A single glutamate is the only acidic residue in this binding site, set among hydrophobic side chains, threonines and lysines on strands and loops. The target is a DUF4183 domain-containing protein from the Bacillus cereus group, possibly just one domain of it.

Target sequence: MKKRNIQHINNASHLQSIGPTFPPFVTPHPRILKSDNLIYFALGNGKKMVFTNSDAIPQLSTSKILSSQEYSYANLFINGFLQPTVLYTIEKGCLILLTNEAPSVNVPVMLQFIVNYI

Starting antibody Fv, heavy and light chains: VH: QVQLQESGPGLVKPSETLSLTCTVSGYSIDSNDFWGWIRQPPGKGLEWIGSIHHSEYTKYNPSLKTRVTISVDTSKNQFSLKLSSVTAADTAVYYCARKGFLKGSKTPVLTPVLDIWGQGTMVTVSS VL: QSALTQPPSASGSPGQSVTISCTGTSSDIGDNNYVSWYQQHPGKAPKLMIYEVSDRPSGVPDRFSGSKSGNTASLTVSGLQAEDEADYYCSSGEGKLTWVFGGGTKLTVL

Predicted complex (target, then binder):
């Protein structure tokens, strides 16, 4: 921290900063928070509005459908588009879509669970 | 026209297992609906027991969860209730019902409702 | 386990209006639009009368209306008729996979 100049107008021909310097305030470097990014991946069939663990495509999934106590937050993507949370409900092992129409045949239905550790 | 009909023994001995079947006609149980059991002790109110999706996903009333099993047989268009270790407190009329989803006016999303009920069957637990 | 509280009885004369209350928590009622009402005549199965707080399924007369304020939902039966004498249950679909009923209200038409 640079010392402020304390100056009186009595001698304006010479300006010199005189005073104690303070050591810089050092804030801790931010720590990278450890997080898991878990994926439940399924496909629409034009009719299905209720997706369970049995609908998962295992090769593309790293997680079952988690309960709200097992993640920090979740995102639903249908055909790559993030869905507002009011359009669906997640419970352990079950995703219910509350929209008027089901995802079409082979449309990706992906739940992303983010788990942040303290 | 969708109809639900309960069937099973009307008398069950204490400590035994109560077993009921609901037959669904005019509609496939292989749907997005949930299929539920509700009971009503004589002169008392309604109590939700649990529900099942045709994928076999189940959800139970926590107060009964340790004694309840609900199952589904899609080939017969039926779902069933088993309640173990019964006592006189389990004497009730047992209803099966469809938990469907209807569009309302207040939100852009579907609302869960118990829109179709069976006629109910009385089960008495007596020694 | 979360209980919805209803008065045990209500009454009115033919042609009058009667309101039945249903009180719960914010998660049961106040912040929850999955509130429904069921009518049950003696010896019969319940019938859905109101869903999503105030919507009527097809075949339910418009003299049945629903509303909510704060943590209290209300069913109003206007133009009271003899056949409206029944038990009335409110319900909440907590989490959409679970289901809870109020204790019921016996409506008497005088």
């Amino acid at each position: 921290m640079k010392k402020r100049n304390i100056q009186h107008i009595n001698n304006a021909s010479h300006l010199q900063s005189i005073g104690p310097t303070f050591p810089p305030f050092v804030t801790p470097h931010p720590r990278i928070l450890k997080s898991d990014n878990l994926i439940y991946f399924a496909l629409g069939n034009g009719k299905k509005m209720v997706f369970t663990n049995s609908d998962a495509i295992p090769q593309l999934s790293t997680s079952k459908i988690l309960s709200s106590q097992e993640y920090s937050y979740a995102n639903l993507f249908i055909n790559g588009f993030l869905q507002p949370t009011v359009l669906y409900t997640i419970e352990k092992g079950c995703l219910i879509l509350l929209t008027n129409e089901a995802p079409s045949v082979n449309v990706p239905v992906m739940l992303q669970f983010i788990v942040n550790y303290i | 026209q969708v109809q639900l009909q309960e069937s099973g023994p009307g008398l069950v001995k204490p400590s035994e297992t109560l077993s009921l079947t609901c037959t669904v006609s005019g509609y496939s149980i292989d749907s997005n609906d949930f299929w539920g059991w509700i009971r009503q002790p004589p002169g008392k109110g309604l109590e939700w027991i649990g529900s099942i999706h045709h994928s076999e996903y189940t959800k139970y009333n926590p107060s009964l969860k340790t004694r309840v099993t609900i199952s589904v047989d899609t080939s017969k268009n039926q779902f069933s209730l088993k309640l173990s270790s019964v006592t006189a407190a389990d004497t009730a009329v047992y209803y099966c019902a469809r938990k469907g989803f209807l569009k309302g006016s207040k939100t852009p999303v579907l609302t869960p409702v118990l829109d179709i009920w069976g006629q109910g069957t009385m089960v008495t637990v007596s020694s | 386990q979360s209980a919805l509280t209803q008065p045990p009885s209500a009454s009115g004369s033919p042609g009058q209006s009667v309101t039945i209350s249903c009180t719960g928590t914010s998660s049961d009622i106040g912040d929850n639009n999955y509130v429904s009402w069921y009518q049950q005549h003696p010896g019969k199965a319940p019938k859905l009368m109101i869903y999503e707080v105030s919507d009527r399924p097809s075949g339910v007369p418009d003299r049945f209306s629903g509303s909510k304020s704060g943590n209290t939902a209300s069913l109003t039966v206007s133009g009271l008729q003899a056949e409206d004498e029944a038990d009335y249950y409110c319900s909440s679909g907590e989490g959409k996979l679970t289901w809870v009923f109020g204790g019921g209200t016996k409506l008497t038409v005088l």

Numbering runs sequentially along each chain, without an antibody numbering scheme. Every structure and binding outcome here is a prediction, with no measurement behind it.

## Design 1: heavy H53L + heavy K103Q + light K96Q

Heavy H53 rests on target V50, and heavy K103 grazes target N100. Light K96 hydrogen-bonds to target T89 and contacts L98. Predicted affinity decreases sharply. No reliable pose emerges, so the new contacts are unknown and no single substitution can be blamed.

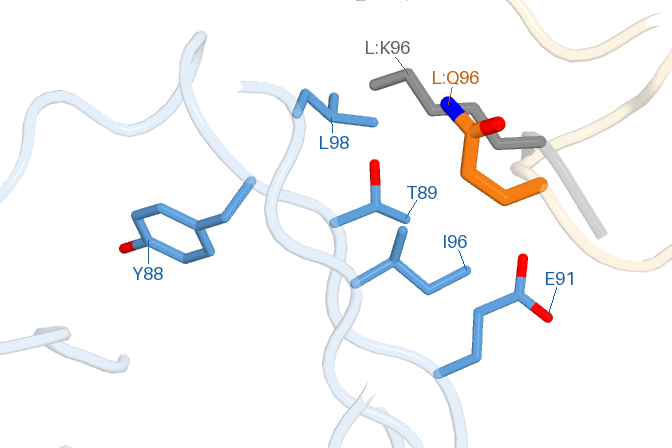
Light K96Q beside target T89, E91, I96 and L98, with the old side chain gray, the new one orange and target residues blue. Dashes in these pictures mark polar contacts in a single prediction; the text counts only contacts that most of the models share.

## Design 2: light W99D

Light W99, in CDR-L3, has no steady contact with the target. With aspartate here, predicted affinity increases, making this the running best. The aspartate also lacks steady contact, so the interface does not explain the gain.

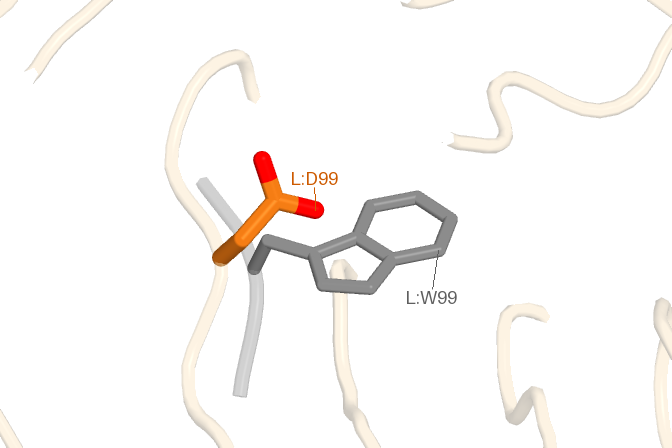
Light W99D, with no target residue near enough to draw.

## Design 3: light L97P

Light L97 lies against target E91, C94 and I96. Predicted affinity decreases, and the leucine stays. Proline reaches only E91, suggesting that its compact ring leaves the hydrophobic neighbours uncovered.

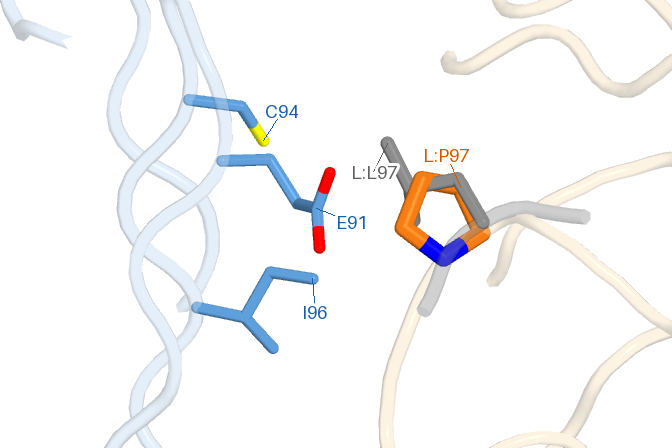
Light L97P with target E91, C94 and I96.

## Design 4: heavy H53I

This time the CDR-H2 histidine over target V50 changes alone. A large decrease in predicted affinity follows, again without a trustworthy pose. Isoleucine might seem a natural partner for valine, but the histidine's flat shape or polarity may matter more than hydrophobicity.

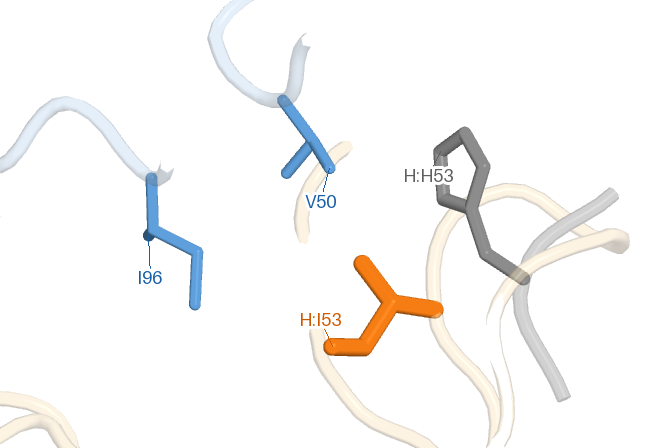
Heavy H53I with target V50 and I96.

## Design 5: heavy N32K

Heavy N32, in CDR-H1, hydrogen-bonds to the backbone of target K47 and M49 and touches K48 and M49. The substitution decreases predicted affinity. Lysine keeps only the M49 contact. It probably cannot reproduce the short amide's bonding geometry, and it brings positive charge toward the target's lysines.

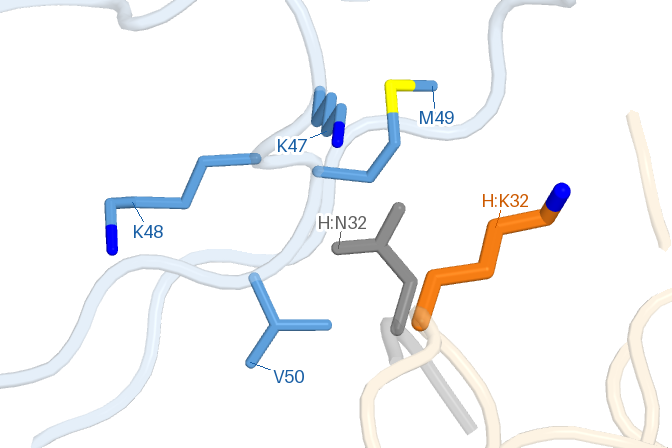
Heavy N32K with target K47, K48, M49 and V50.

## Design 6: heavy P112I

Heavy P112, in CDR-H3, makes no lasting target contact. Predicted affinity increases, and the substitution joins the running best. Isoleucine brushes target I96 and L98. Meanwhile, heavy F101 trades target L98 for M49, and heavy V109 loses target L87. The gain may reflect a resettled loop as much as added hydrophobic surface.

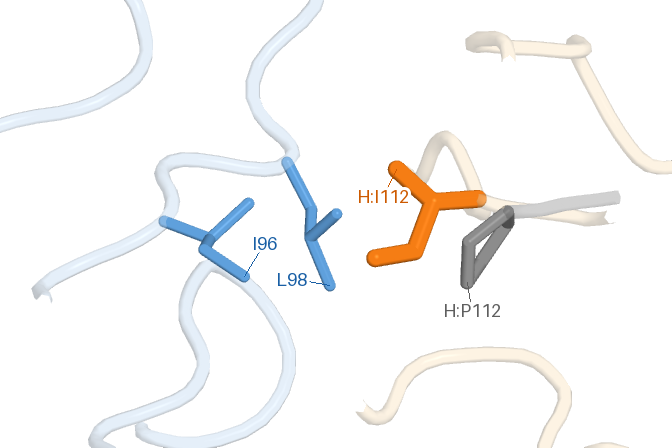
Heavy P112I with target I96 and L98.

## Design 7: heavy Y57D

Heavy Y57, in CDR-H2, covers target T52, K92, G93 and C94 and hydrogen-bonds to the K92 backbone. With aspartate, predicted affinity decreases. The new residue contacts only T52, and the salt bridge from heavy K59 to target E91 disappears. Fresh hydrogen bonds to the target backbone elsewhere apparently cannot make up for these losses.

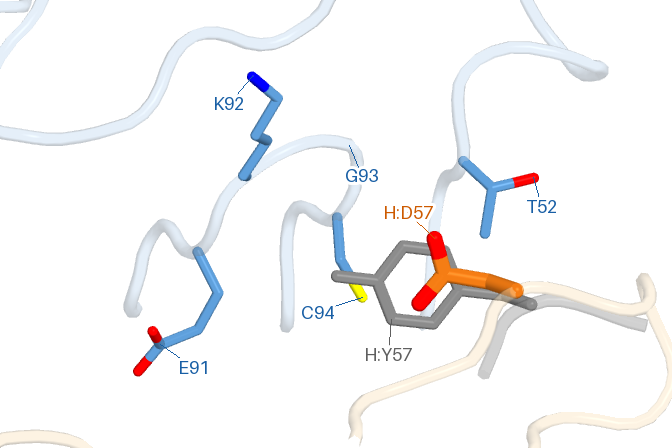
Heavy Y57D with target T52, E91, K92, G93 and C94.

## Design 8: light L97I

In the running best, light L97 touches target E91 and I96. Predicted affinity is essentially unchanged, so leucine is retained. Isoleucine contacts both, along with C94, and its backbone hydrogen-bonds to E91. Either hydrophobic isomer seems to fit, and extra contacts need not bring a gain.

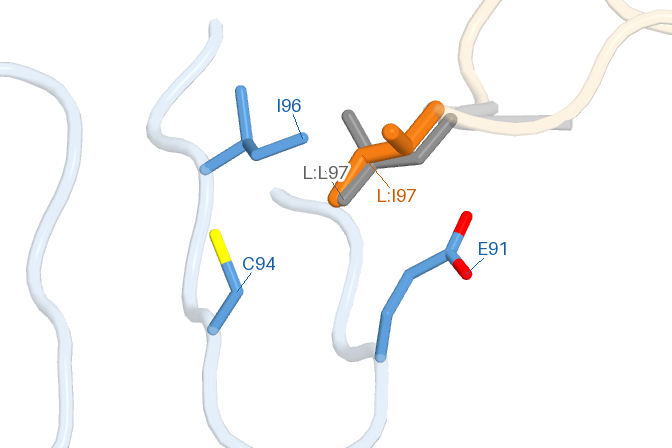
Light L97I with target E91, C94 and I96.

## Design 9: heavy Y57L + heavy P108E + light Y34A

Heavy Y57 spans target T52 and the K92–C94 turn. Heavy P108 skims target L87 and L98–N100, while light Y34 grazes target L98. Together, the substitutions decrease predicted affinity. Leucine holds only C94, glutamate bonds backbone to backbone with N100, and alanine has no steady contact. Losing the heavy-chain tyrosine is a plausible cause, though it is not isolated here.

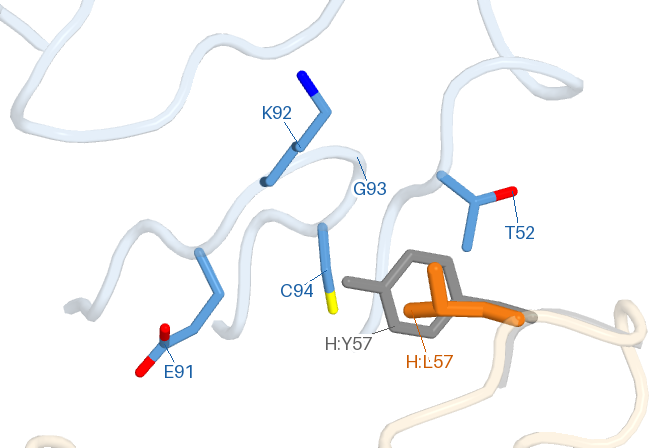
Heavy Y57L with target T52, E91, K92, G93 and C94.

## Design 10: heavy F34M

Heavy F34, in CDR-H1, bridges target V50 and I96. Predicted affinity decreases with methionine, which holds neither steadily. Although it is hydrophobic, its flexible chain is probably a poor stand-in for a broad, rigid ring.

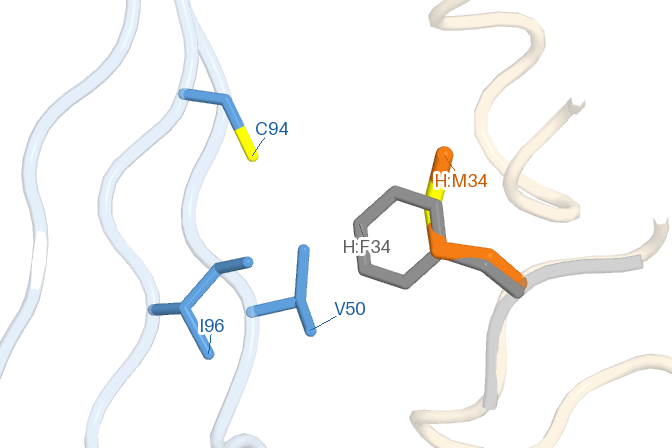
Heavy F34M with target V50, C94 and I96.

## Design 11: heavy Y57S

Serine replaces the tyrosine lying across target T52 and K92–C94. Predicted affinity decreases steeply. Serine only skims T52, G93 and C94, and the K92 hydrogen bond is gone. A hydroxyl seems of little use without the ring's reach and surface.

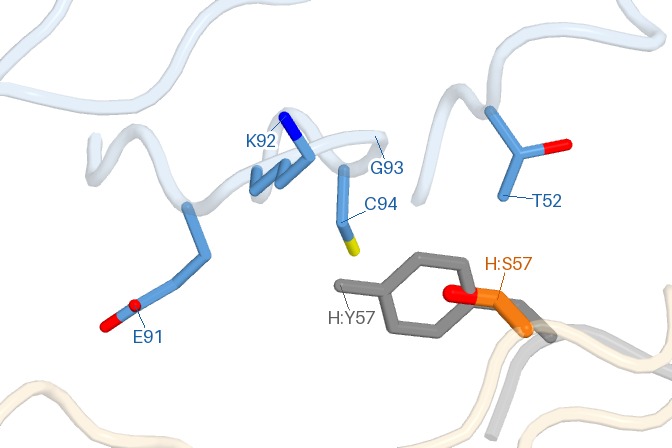
Heavy Y57S with target T52, E91, K92, G93 and C94.

## Design 12: heavy H53L + light G95Q + light L97N

Heavy H53 sits on target V50, light G95 grazes target T89, and light L97 meets target E91 and I96. The result is a large decrease in predicted affinity. Leucine still touches V50, and glutamine gains L98 and a backbone hydrogen bond to T89. Asparagine bonds through its backbone to E91 but loses I96. Given designs 3 and 4, losing either the histidine or the light-chain leucine could contribute.

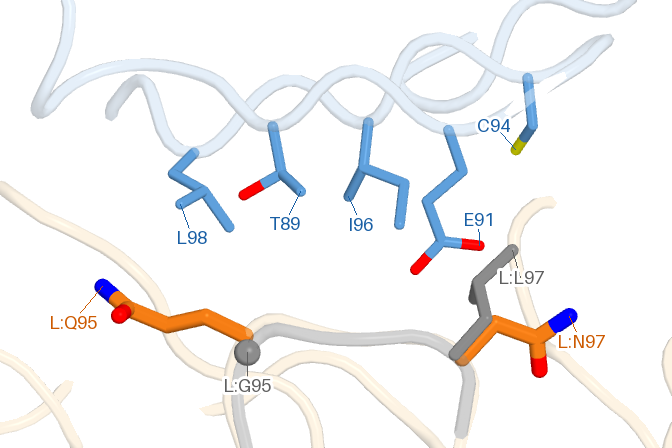
Light L97N + light G95Q with target T89, E91, C94, I96 and L98.

## Design 13: heavy P108G

Heavy P108, in CDR-H3, lightly touches target L87, L98, T99 and N100. Predicted affinity increases, giving a new running best. Glycine makes the same faint contacts, so these do not explain the result. Greater backbone freedom may let the loop settle more comfortably.

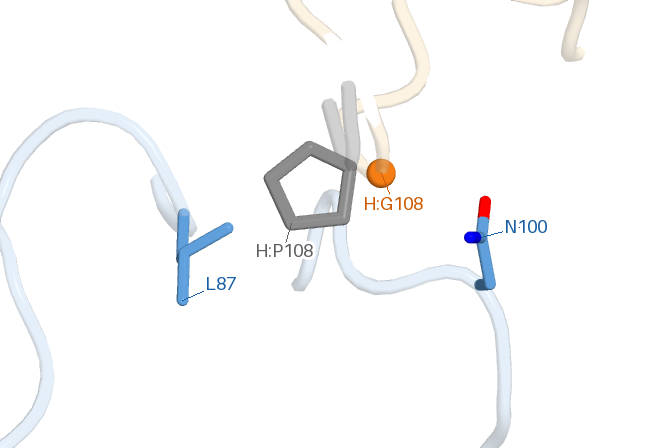
Heavy P108G with target L87 and N100.

## Design 14: heavy V109S + light Y34D + light G95S

Heavy V109 now rests on target V86 and L87, while light Y34 and G95 graze target T89 and E91, respectively. This combination increases predicted affinity and is carried forward whole. Light S95 hydrogen-bonds to target E91, heavy S109 brushes target L87, L98 and N100, and light D34 has no steady contact. Light L97 loses a contact with target C94 that comes and goes between models. Pairing a hydroxyl with the glutamate may help, but the credit cannot be divided.

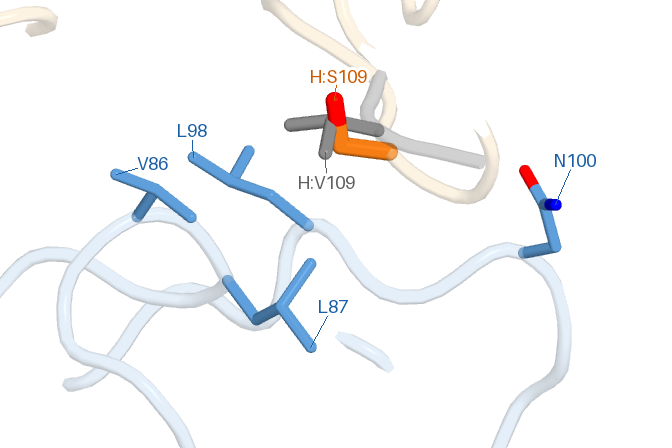
Heavy V109S with target V86, L87, L98 and N100.

## Design 15: heavy F101Y

Heavy F101, in CDR-H3, contacts target M49 and I96. Predicted affinity holds about level, and phenylalanine stays. Tyrosine keeps M49 and hydrogen-bonds to the backbone of target L97, while heavy I112 takes up target I96. Heavy G108 also gains a backbone hydrogen bond to target N100. These rearrangements seem to balance out.

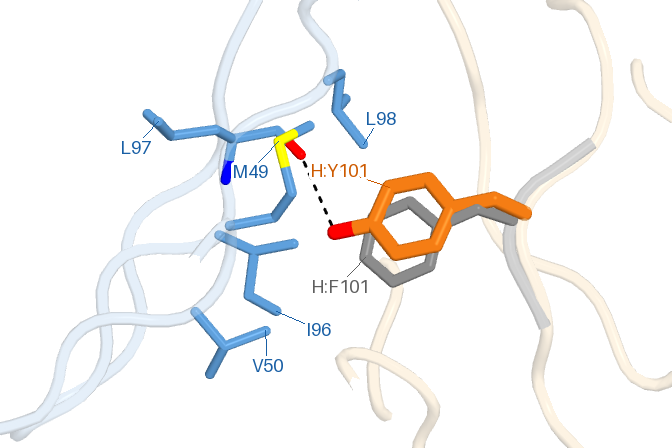
Heavy F101Y with target M49, V50, I96, L97 and L98.

## Design 16: heavy F34V

Valine takes the place of the ring between target V50 and I96. Predicted affinity decreases greatly. Valine makes no steady target contact and is probably too short to span the patch. Added packing by light S95 and L97 on target E91 and C94, respectively, does not compensate.

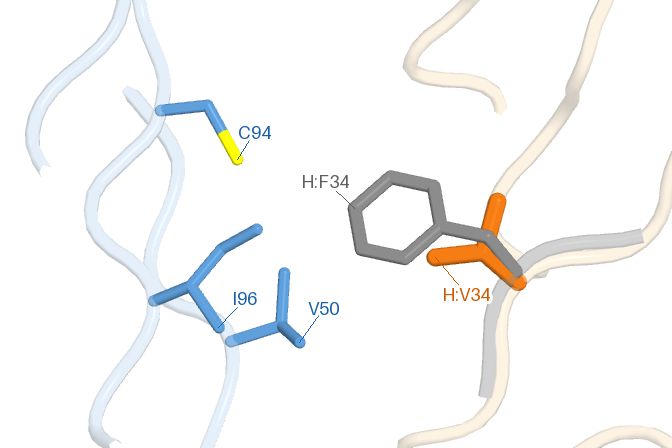
Heavy F34V with target V50, C94 and I96.

## What the target wants

Design 14 is the overall best, with a confidently modelled interface and predicted affinity far above the start. It carries heavy P108G + V109S + P112I and light Y34D + G95S + W99D.

Final sequence: VH: QVQLQESGPGLVKPSETLSLTCTVSGYSIDSNDFWGWIRQPPGKGLEWIGSIHHSEYTKYNPSLKTRVTISVDTSKNQFSLKLSSVTAADTAVYYCARKGFLKGSKTGSLTIVLDIWGQGTMVTVSS VL: QSALTQPPSASGSPGQSVTISCTGTSSDIGDNNDVSWYQQHPGKAPKLMIYEVSDRPSGVPDRFSGSKSGNTASLTVSGLQAEDEADYYCSSGESKLTDVFGGGTKLTVL

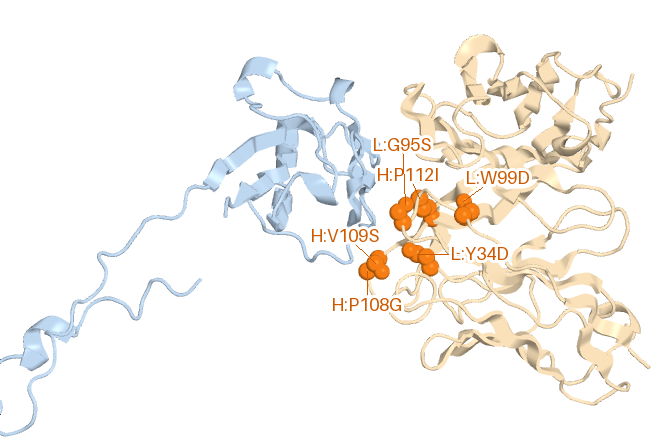
The final complex, with the target pale blue, the binder pale orange and side chains that differ from the start as orange spheres.

The predictions favor keeping rings at the center: heavy F34 over target V50 and I96, heavy H53 on V50, and heavy Y57 across the K92–C94 turn. They favor the short amide of heavy N32 against the target's K47–M49 backbone. Light position 97 accepts leucine or isoleucine beside target I96, and heavy position 101 accepts phenylalanine or tyrosine beside target M49.

In the best model, target E91 pairs with the positive charge of heavy K59 and the hydroxyl of light S95. Target L98 meets light K96 and the backbone of heavy L110. None of these binder residues is tested alone.

The predicted gains come mostly from the margins, including replacement of the prolines at heavy 108 and 112 and the tryptophan at light 99. The predictions argue against lysine at heavy 32, proline at light 97, and trading the central rings for small or aliphatic side chains, even hydrophobic ones.